Substitutions in a minibinder against a cupin domain

The target is a Cupin 2 conserved barrel domain-containing protein from bacteria.

Target sequence: MYVQKLPPNFSFEKVGIKGKRFPKINNQKSGFSIIETENGHKTRILENKCDFYYYILSGSGKFEIDGLEESCTNGDLVIIPAGKHFQYFGKLKMLLISTPPWYVEQETTLK

Starting binder sequence: GRPLSEEERERLADFREEAERAARGIRRVRRMLRQGEATPEDVAQQTRNARNEIQAFFEELSSRFDNPQLRAEMRAIIARYLG

Predicted starting complex, target first:
């Protein structure tokens, strides 16, 4: 099995965003989610273990990354290395790729 | 039902791993509730989100393989880890 269908339901909804997480199969080295938001992520994000990549599927907005602000629109790739503080704003639909795979238990462990 | 193929066994192992992780996530939020670091709504939301995620995976595999034995094994995993 090498093709996964888009999940029909959101698997999480928090801090102004909704996500559809593709399950991990075949010991894959990256995690994949579709993220939707009307106004962006309500808090600043710090992820220390995973690189995050956001490919903008539709919409426009901006990312603040380590104090630098850059606009984005559909077709753009946003690259956030592990350890960078960031936040995003705007009405966006994005493919989030995390390397290695990001898990919700990491979020509660990283405090 | 028919015996599981090699691929169906591999997907069942993936399904079990995801269900176990989802269960650990729920237990973690419940622990946070006991420690005053989460609300009852946080637990309810985490539980609902975990069940929706695993149900979607169940439906994808069920439509892909159309094997009653695989569905039965996945339902047993759901009952064991997510109630």
């Amino acid at each position: 099995m090498y093709v996964q269908k888009l999940p029909p339901n959101f698997s999480f909804e928090k801090v102004g965003i909704k996500g559809k997480r593709f399950p991990k199969i075949n010991n894959q080295k990256s995690g994949f989610s579709i993220i939707e938001t009307e106004n962006g992520h309500k808090t600043r994000i710090l992820e220390n273990k995973c690189d995050f990549y956001y490919y903008i599927l539709s919409g426009s907005g901006k990312f603040e990354i380590d104090g630098l602000e850059e606009s984005c629109t559909n077709g753009d790739l946003v690259i956030i290395p592990a350890g960078k503080h960031f936040q995003y704003f705007g009405k966006l639909k994005m493919l989030l790729i995390s390397t290695p795979p990001w898990y919700v238990e990491q979020e509660t462990t990283l405090k | 039902g028919r015996p599981l193929s090699e691929e169906e066994r591999e997907r069942l192992a993936d399904f079990r791993e995801e269900a176990e992780r989802a269960a650990r996530g729920i237990r973690r939020v419940r622990r946070m509730l006991r420690q005053g670091e989460a609300t009852p709504e946080d637990v309810a939301q985490q539980t609902r989100n975990a069940r929706n995620e695993i149900q979607a995976f169940f439906e994808e595999l069920s439509s892909r393989f159309d094997n009653p034995q695989l569905r039965a094994e996945m339902r047993a995993i759901i009952a064991r880890y997510l109630g």

All structures and binding changes described here are a computational model's predictions, not experimental observations.

1. With E7->Y, in helix 1 of the binder, predicted binding suffers relative to the starting design. The glutamate lies against the target's N-terminal residue, M1, and hydrogen-bonds to its backbone. The tyrosine variant cannot be placed on the target with confidence, so its contacts are unknown, but a rigid ring may be unable to reproduce that arrangement. The starting design remains the parent, the best design so far and the one on which the next substitution is made.

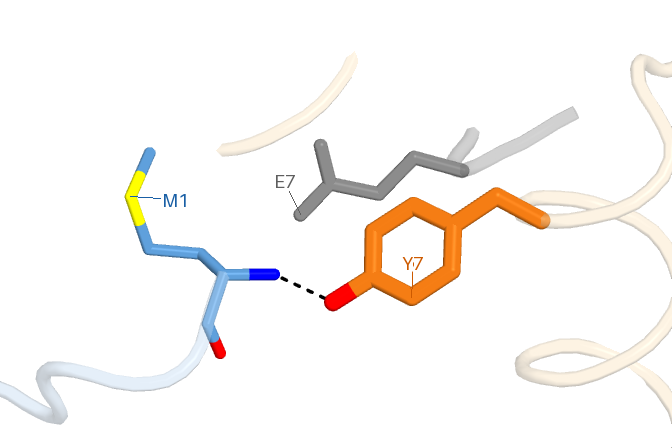
Binder substitution E7->Y beside target M1, with the old side chain in gray, the new one in orange and the target residue in blue. Throughout, dashed lines are the polar contacts of just the one model drawn; the description keeps to bonds found in a majority of the models.

2. Grafting E53->V onto helix 2 of the parent is predicted to loosen its grip on the target. Binder E53 rests against target S11 and forms a salt bridge with target R21, both on strands. No reliable binding geometry emerges for the variant. Valine gives up the charge, but its shape may matter more: it is short, branched at the β-carbon and poorly suited to a helix. The parent is kept.

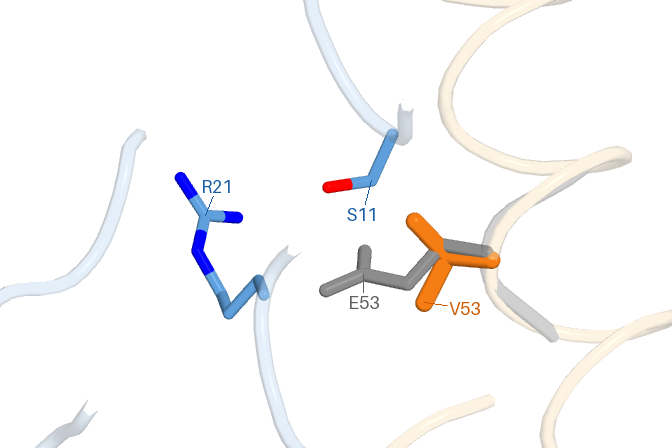
E53->V laid onto the parent's pose, with target S11 and R21.

3. Carrying E53->M, the binder is improved in predicted binding relative to the parent. Methionine keeps the contact with target S11 and forgoes the salt bridge to target R21, which therefore appears dispensable at this position. Nearby, binder N52 now meets target N9 and hydrogen-bonds to the backbone of target F10, while binder A56 reaches target P7. A long, flexible, unbranched side chain may let helix 2 settle more closely along this stretch. This variant becomes the parent.

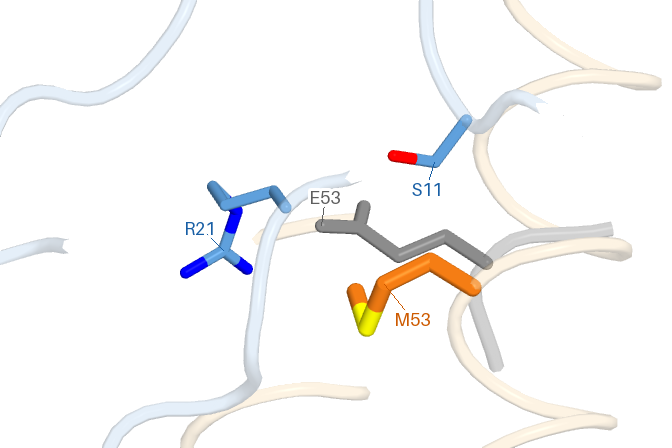
E53->M with target S11 and R21.

4. In the case of E7->M, computed binding suffers. The parent's glutamate offers target M1 both surface contact and a hydrogen bond to the backbone, and the variant's placement is too uncertain to show what survives. Since methionine and tyrosine both fall short, the likely requirement is the carboxylate, a good hydrogen-bond acceptor that would also complement the positive charge of a free N-terminus. E7 stays.

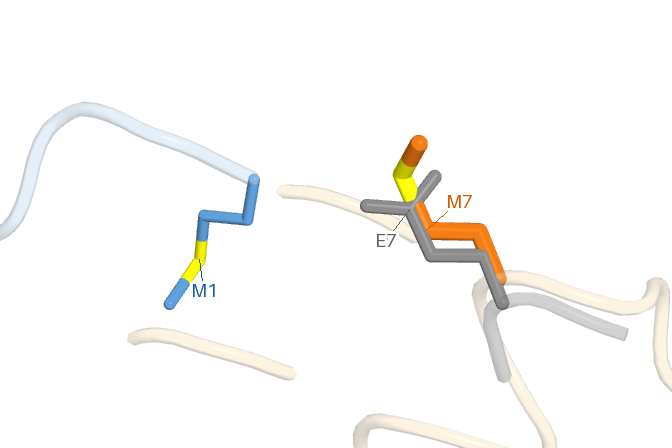
E7->M beside target M1.

5. Introducing R11->T into helix 1 of the parent loosens its modelled grip on the target. Arginine is long enough to lie against target M1 while hydrogen-bonding to target N26, linking separate loop segments. The variant yields no trustworthy complex, but threonine is probably too short to span the same distance. The substitution is dropped.

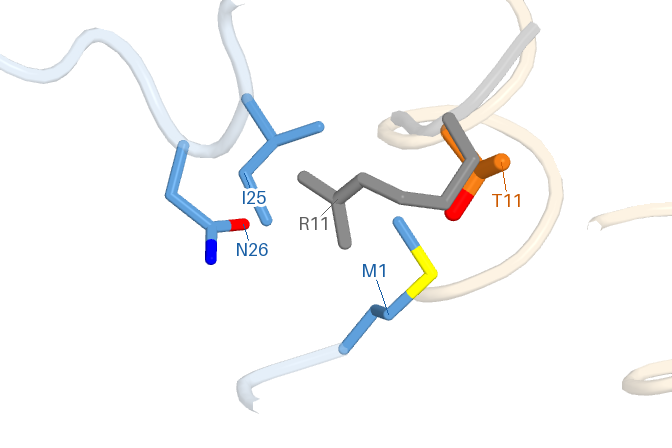
R11->T with target M1, I25 and N26.

6. With N52->W in helix 2, the binder is greatly impaired in predicted binding relative to the parent. The asparagine sits against target N9 and hydrogen-bonds to the backbone of target F10. Where the tryptophan variant would sit is unresolved. A small amide suits a close approach to exposed backbone, and a bulky indole plausibly both breaks the bond and holds the helix away. N52 is retained.

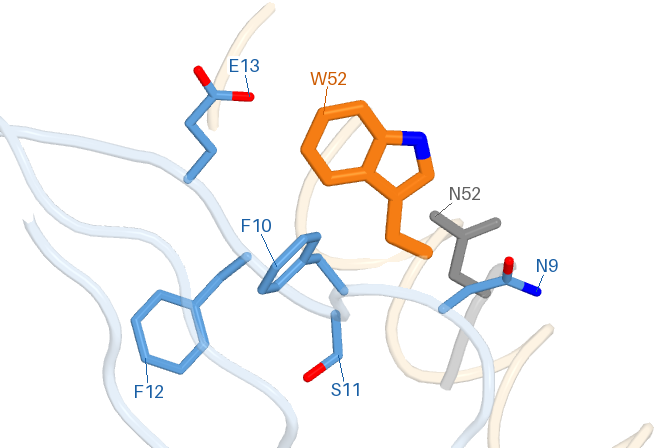
N52->W alongside target residues N9 through E13.

7. As for F57->A, also in helix 2, predicted binding suffers badly. The phenyl ring covers target P23 and I25, a nonpolar patch on a loop. The model cannot dock the variant convincingly, and the natural inference is that a methyl group leaves this patch uncovered, removing a hydrophobic anchor. The parent keeps F57.

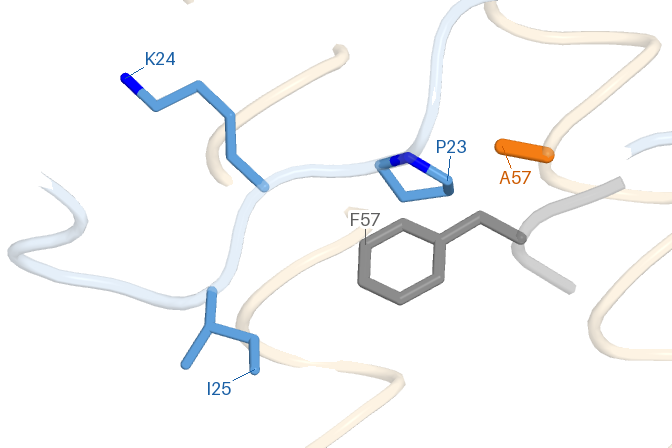
F57->A with target P23, K24 and I25.

8. Grafting E18->V onto helix 1 of the parent is expected to loosen its grip severely. The glutamate forms a salt bridge with target R21, leans on target P23 and accepts a hydrogen bond from the backbone of target K24. The variant has no dependable structure in the complex. Valine might preserve some contact with the proline, but it can supply neither polar interaction, which probably accounts for the loss. E18 remains.

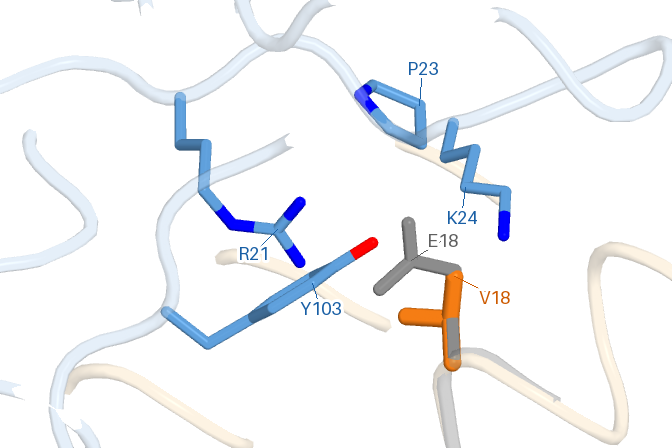
E18->V superimposed on the parent's pose, with target R21, P23, K24 and Y103.

9. Bearing N49->F in helix 2, the binder is predicted to bind far less well than the parent. The asparagine fits against target S11 and F12. An aromatic neighbor might seem to invite another ring, yet the model settles on no clear arrangement for the variant. The space between helix and strand may admit only a compact side chain. The substitution is not kept.

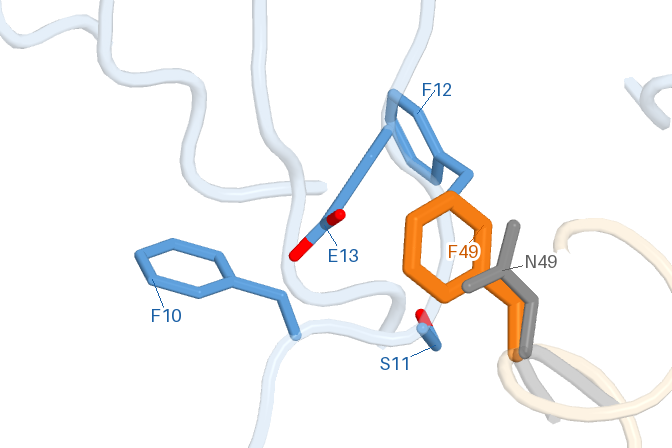
N49->F laid onto the parent's pose, with target F10, S11, F12 and E13.

10. With Q46->V, in helix 2, computed binding suffers heavily. The glutamine only grazes target V104, and the variant cannot be positioned reliably, so the contacts do not explain a loss of this size. A β-branched residue may destabilize the helix, though that is conjecture. The parent is unchanged.

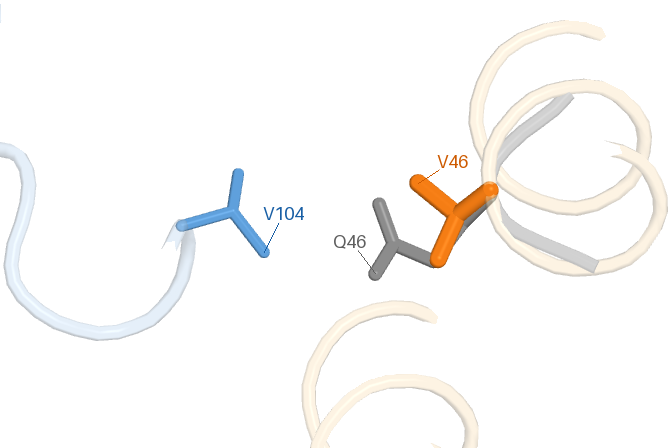
Q46->V superimposed on the parent's pose, near target V104.

11. Placing A56->N in helix 2 of the parent greatly improves its predicted grip on the target. Alanine touches only target P7. Asparagine extends along target P7, P8 and N9, and hydrogen-bonds to both the backbone and the side chain of N9. The prolines probably stiffen this loop, presenting a well-defined edge to a short amide that can both donate and accept hydrogen bonds. The variant becomes the parent, now carrying M53 and N56.

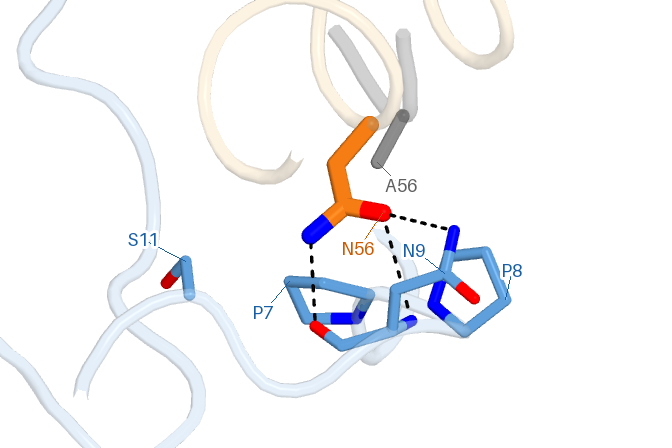
A56->N with target P7, P8, N9 and S11.

12. Carrying L61->A in helix 2, the binder is severely impaired in modelled binding relative to the parent. Leucine lies against target M1, whereas alanine makes no lasting contact with the target. Binder E7 and R11 also lose their hold on M1. Binder R11 gains contact with target I25 and binder R64 hydrogen-bonds to the M1 backbone, but these apparently do not compensate. Leucine seems to supply the nonpolar wall that keeps the target's methionine seated between the helices, and it is retained.

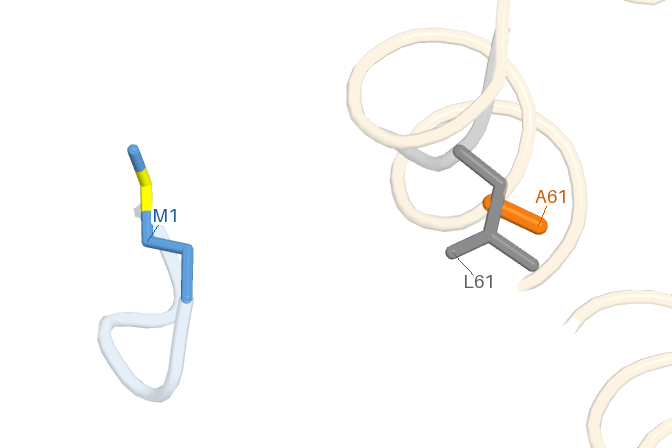
L61->A beside target M1.

13. On the matter of Q55->T, in helix 2, predicted binding improves. The glutamine has no persistent contact with the target, and threonine merely brushes target N9, while a contact between binder Q45 and target E13 disappears. These small changes do not explain the gain, although an indirect effect on the neighboring binder N56 is possible. T55 joins M53 and N56 in the new parent.

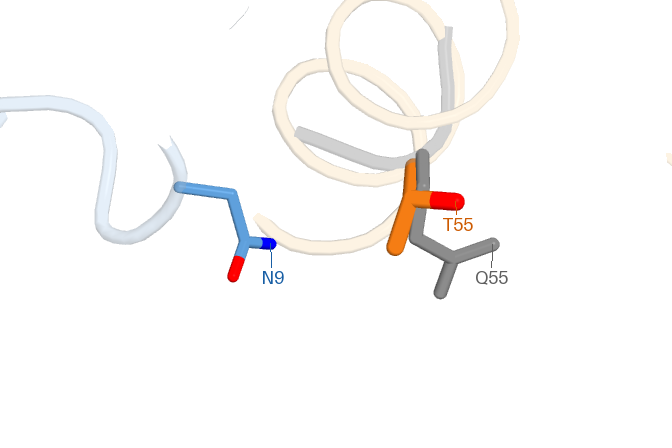
Q55->T near target N9.

14. Grafting N56->T onto the parent sharply loosens its computed grip. Threonine retains the contact with target P7 but loses those with P8 and N9, including the hydrogen bonds. Binder E18 and M53 also come away from target P23. Threonine thus reaches no more of the loop than alanine does, which suggests that polarity is insufficient without the length and geometry of the amide. N56 stays.

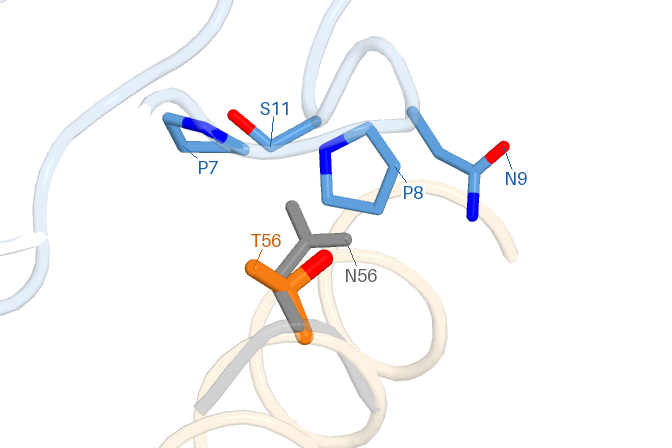
N56->T with target P7, P8, N9 and S11.

15. Bearing N56->H, the binder is impaired in predicted binding relative to the parent. Histidine contacts target K5, P7, P8 and P23 and hydrogen-bonds to the K5 backbone, but no longer engages target N9. Elsewhere, binder Q45 gains a hydrogen bond to target E13, and binder E7 no longer nestles against target M1. The loss is smaller than with threonine, perhaps because the new contacts partly compensate, but among the residues tried here only asparagine bonds to N9. The parent is kept.

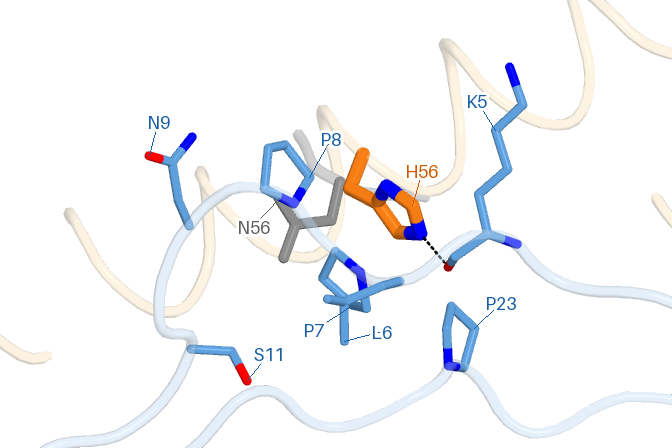
N56->H with target residues K5 through N9, S11 and P23.

16. In the case of R75->L, in helix 3, predicted binding is essentially unaffected. Neither arginine nor leucine maintains contact with the target, consistent with a position outside the interface. A salt bridge appears between binder R21 and target E105 without evident benefit. The substitution is not carried forward.

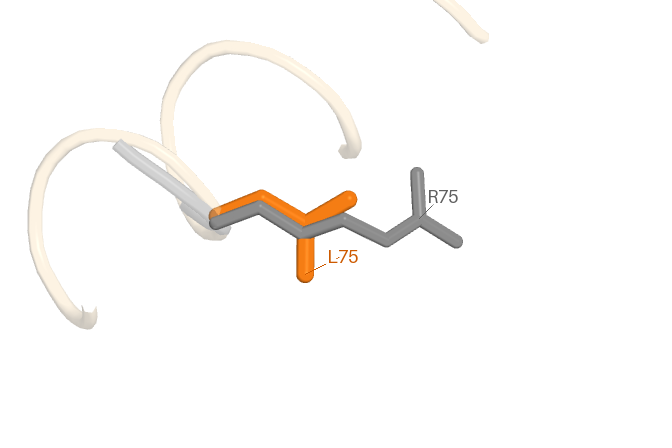
R75->L, with no target residue close enough to be drawn.

17. Introducing R28->K into helix 1 of the parent leaves its modelled grip about the same. Arginine makes only glancing contact with target Q106, whereas lysine hydrogen-bonds to the backbone of target Q106 and E107. Meanwhile binder R21 comes close to the like-charged target R21. That repulsion may offset the new bonds, or bonds near the target's C-terminus may simply be worth little. The parent keeps R28.

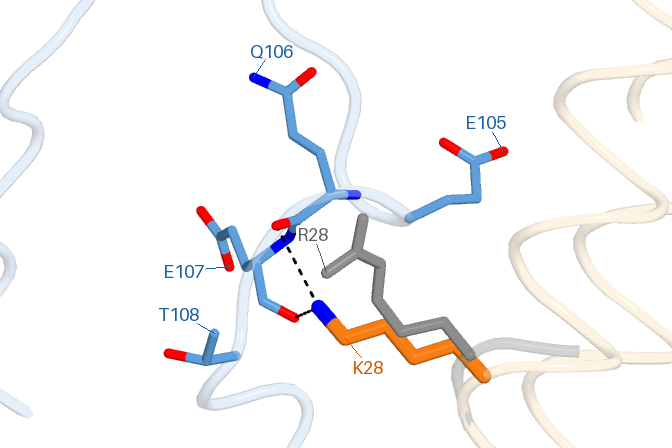
R28->K with target E105, Q106, E107 and T108.

18. Carrying D14->L in helix 1, the binder is expected to bind less well than the parent. Aspartate touches target I25 and hydrogen-bonds to the backbone of target N26. Leucine gives up that bond and spreads across target K24 through N27. Binder R11 gains a hydrogen bond to the backbone of target I25, and binder E60 and R64 also reach I25, but binder E7 and R11 release target M1. As with L61->A, added contact around I25 seems a poor exchange for a disturbed hold on the N-terminus. D14 is retained.

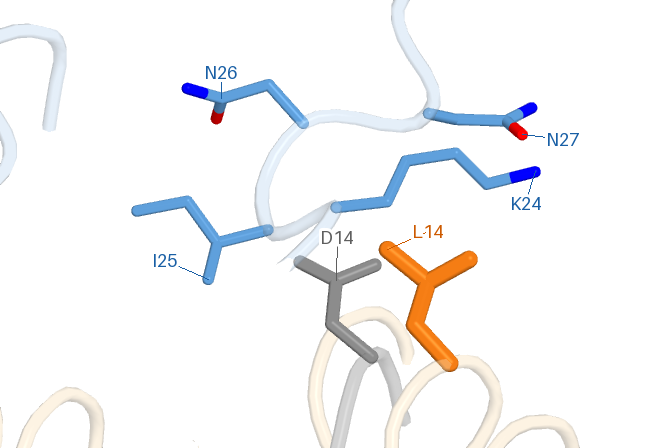
D14->L with target K24, I25, N26 and N27.

The best design overall is the parent established at step 13, which carries E53->M, Q55->T and A56->N. It is predicted to bind far better than the starting design, and its interface is modelled with moderate confidence.

Final binder sequence: GRPLSEEERERLADFREEAERAARGIRRVRRMLRQGEATPEDVAQQTRNARNMITNFFEELSSRFDNPQLRAEMRAIIARYLG

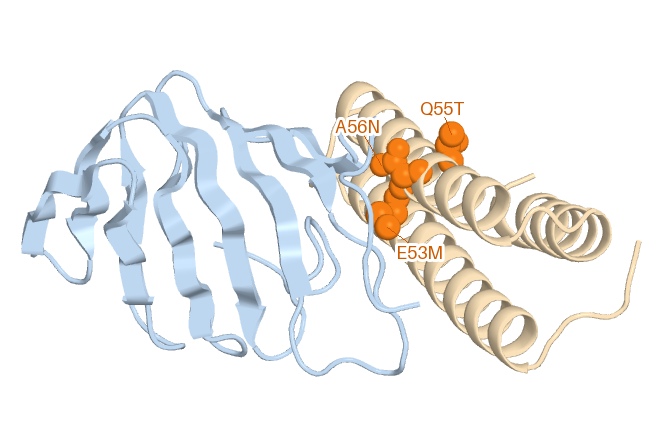
The whole final complex, with the target in pale blue, the binder in pale orange and the side chains that differ from the start as orange spheres.

Against this target, the predictions favor a binder whose helix 2 closely follows target residues P7 through F12. Compact amides suit binder positions 49, 52 and 56, with N52 and N56 bonding to the target's backbone. A long, unbranched methionine is preferred at binder position 53, and threonine at 55 helps for reasons the contacts leave unclear. Large nonpolar side chains are favored as anchors, with binder F57 over target P23 and I25 and binder L61 against target M1.

On helix 1, the predictions favor charged side chains that make specific polar bonds: binder E7 to target M1, binder R11 and D14 to target N26, and binder E18 to target R21 and K24. They disfavor aromatic bulk at binder positions 49 and 52, alanine at the anchors, valine at 18, 46 or 53, and substitutions that trade the hold on target N9 or M1 for broader contact elsewhere.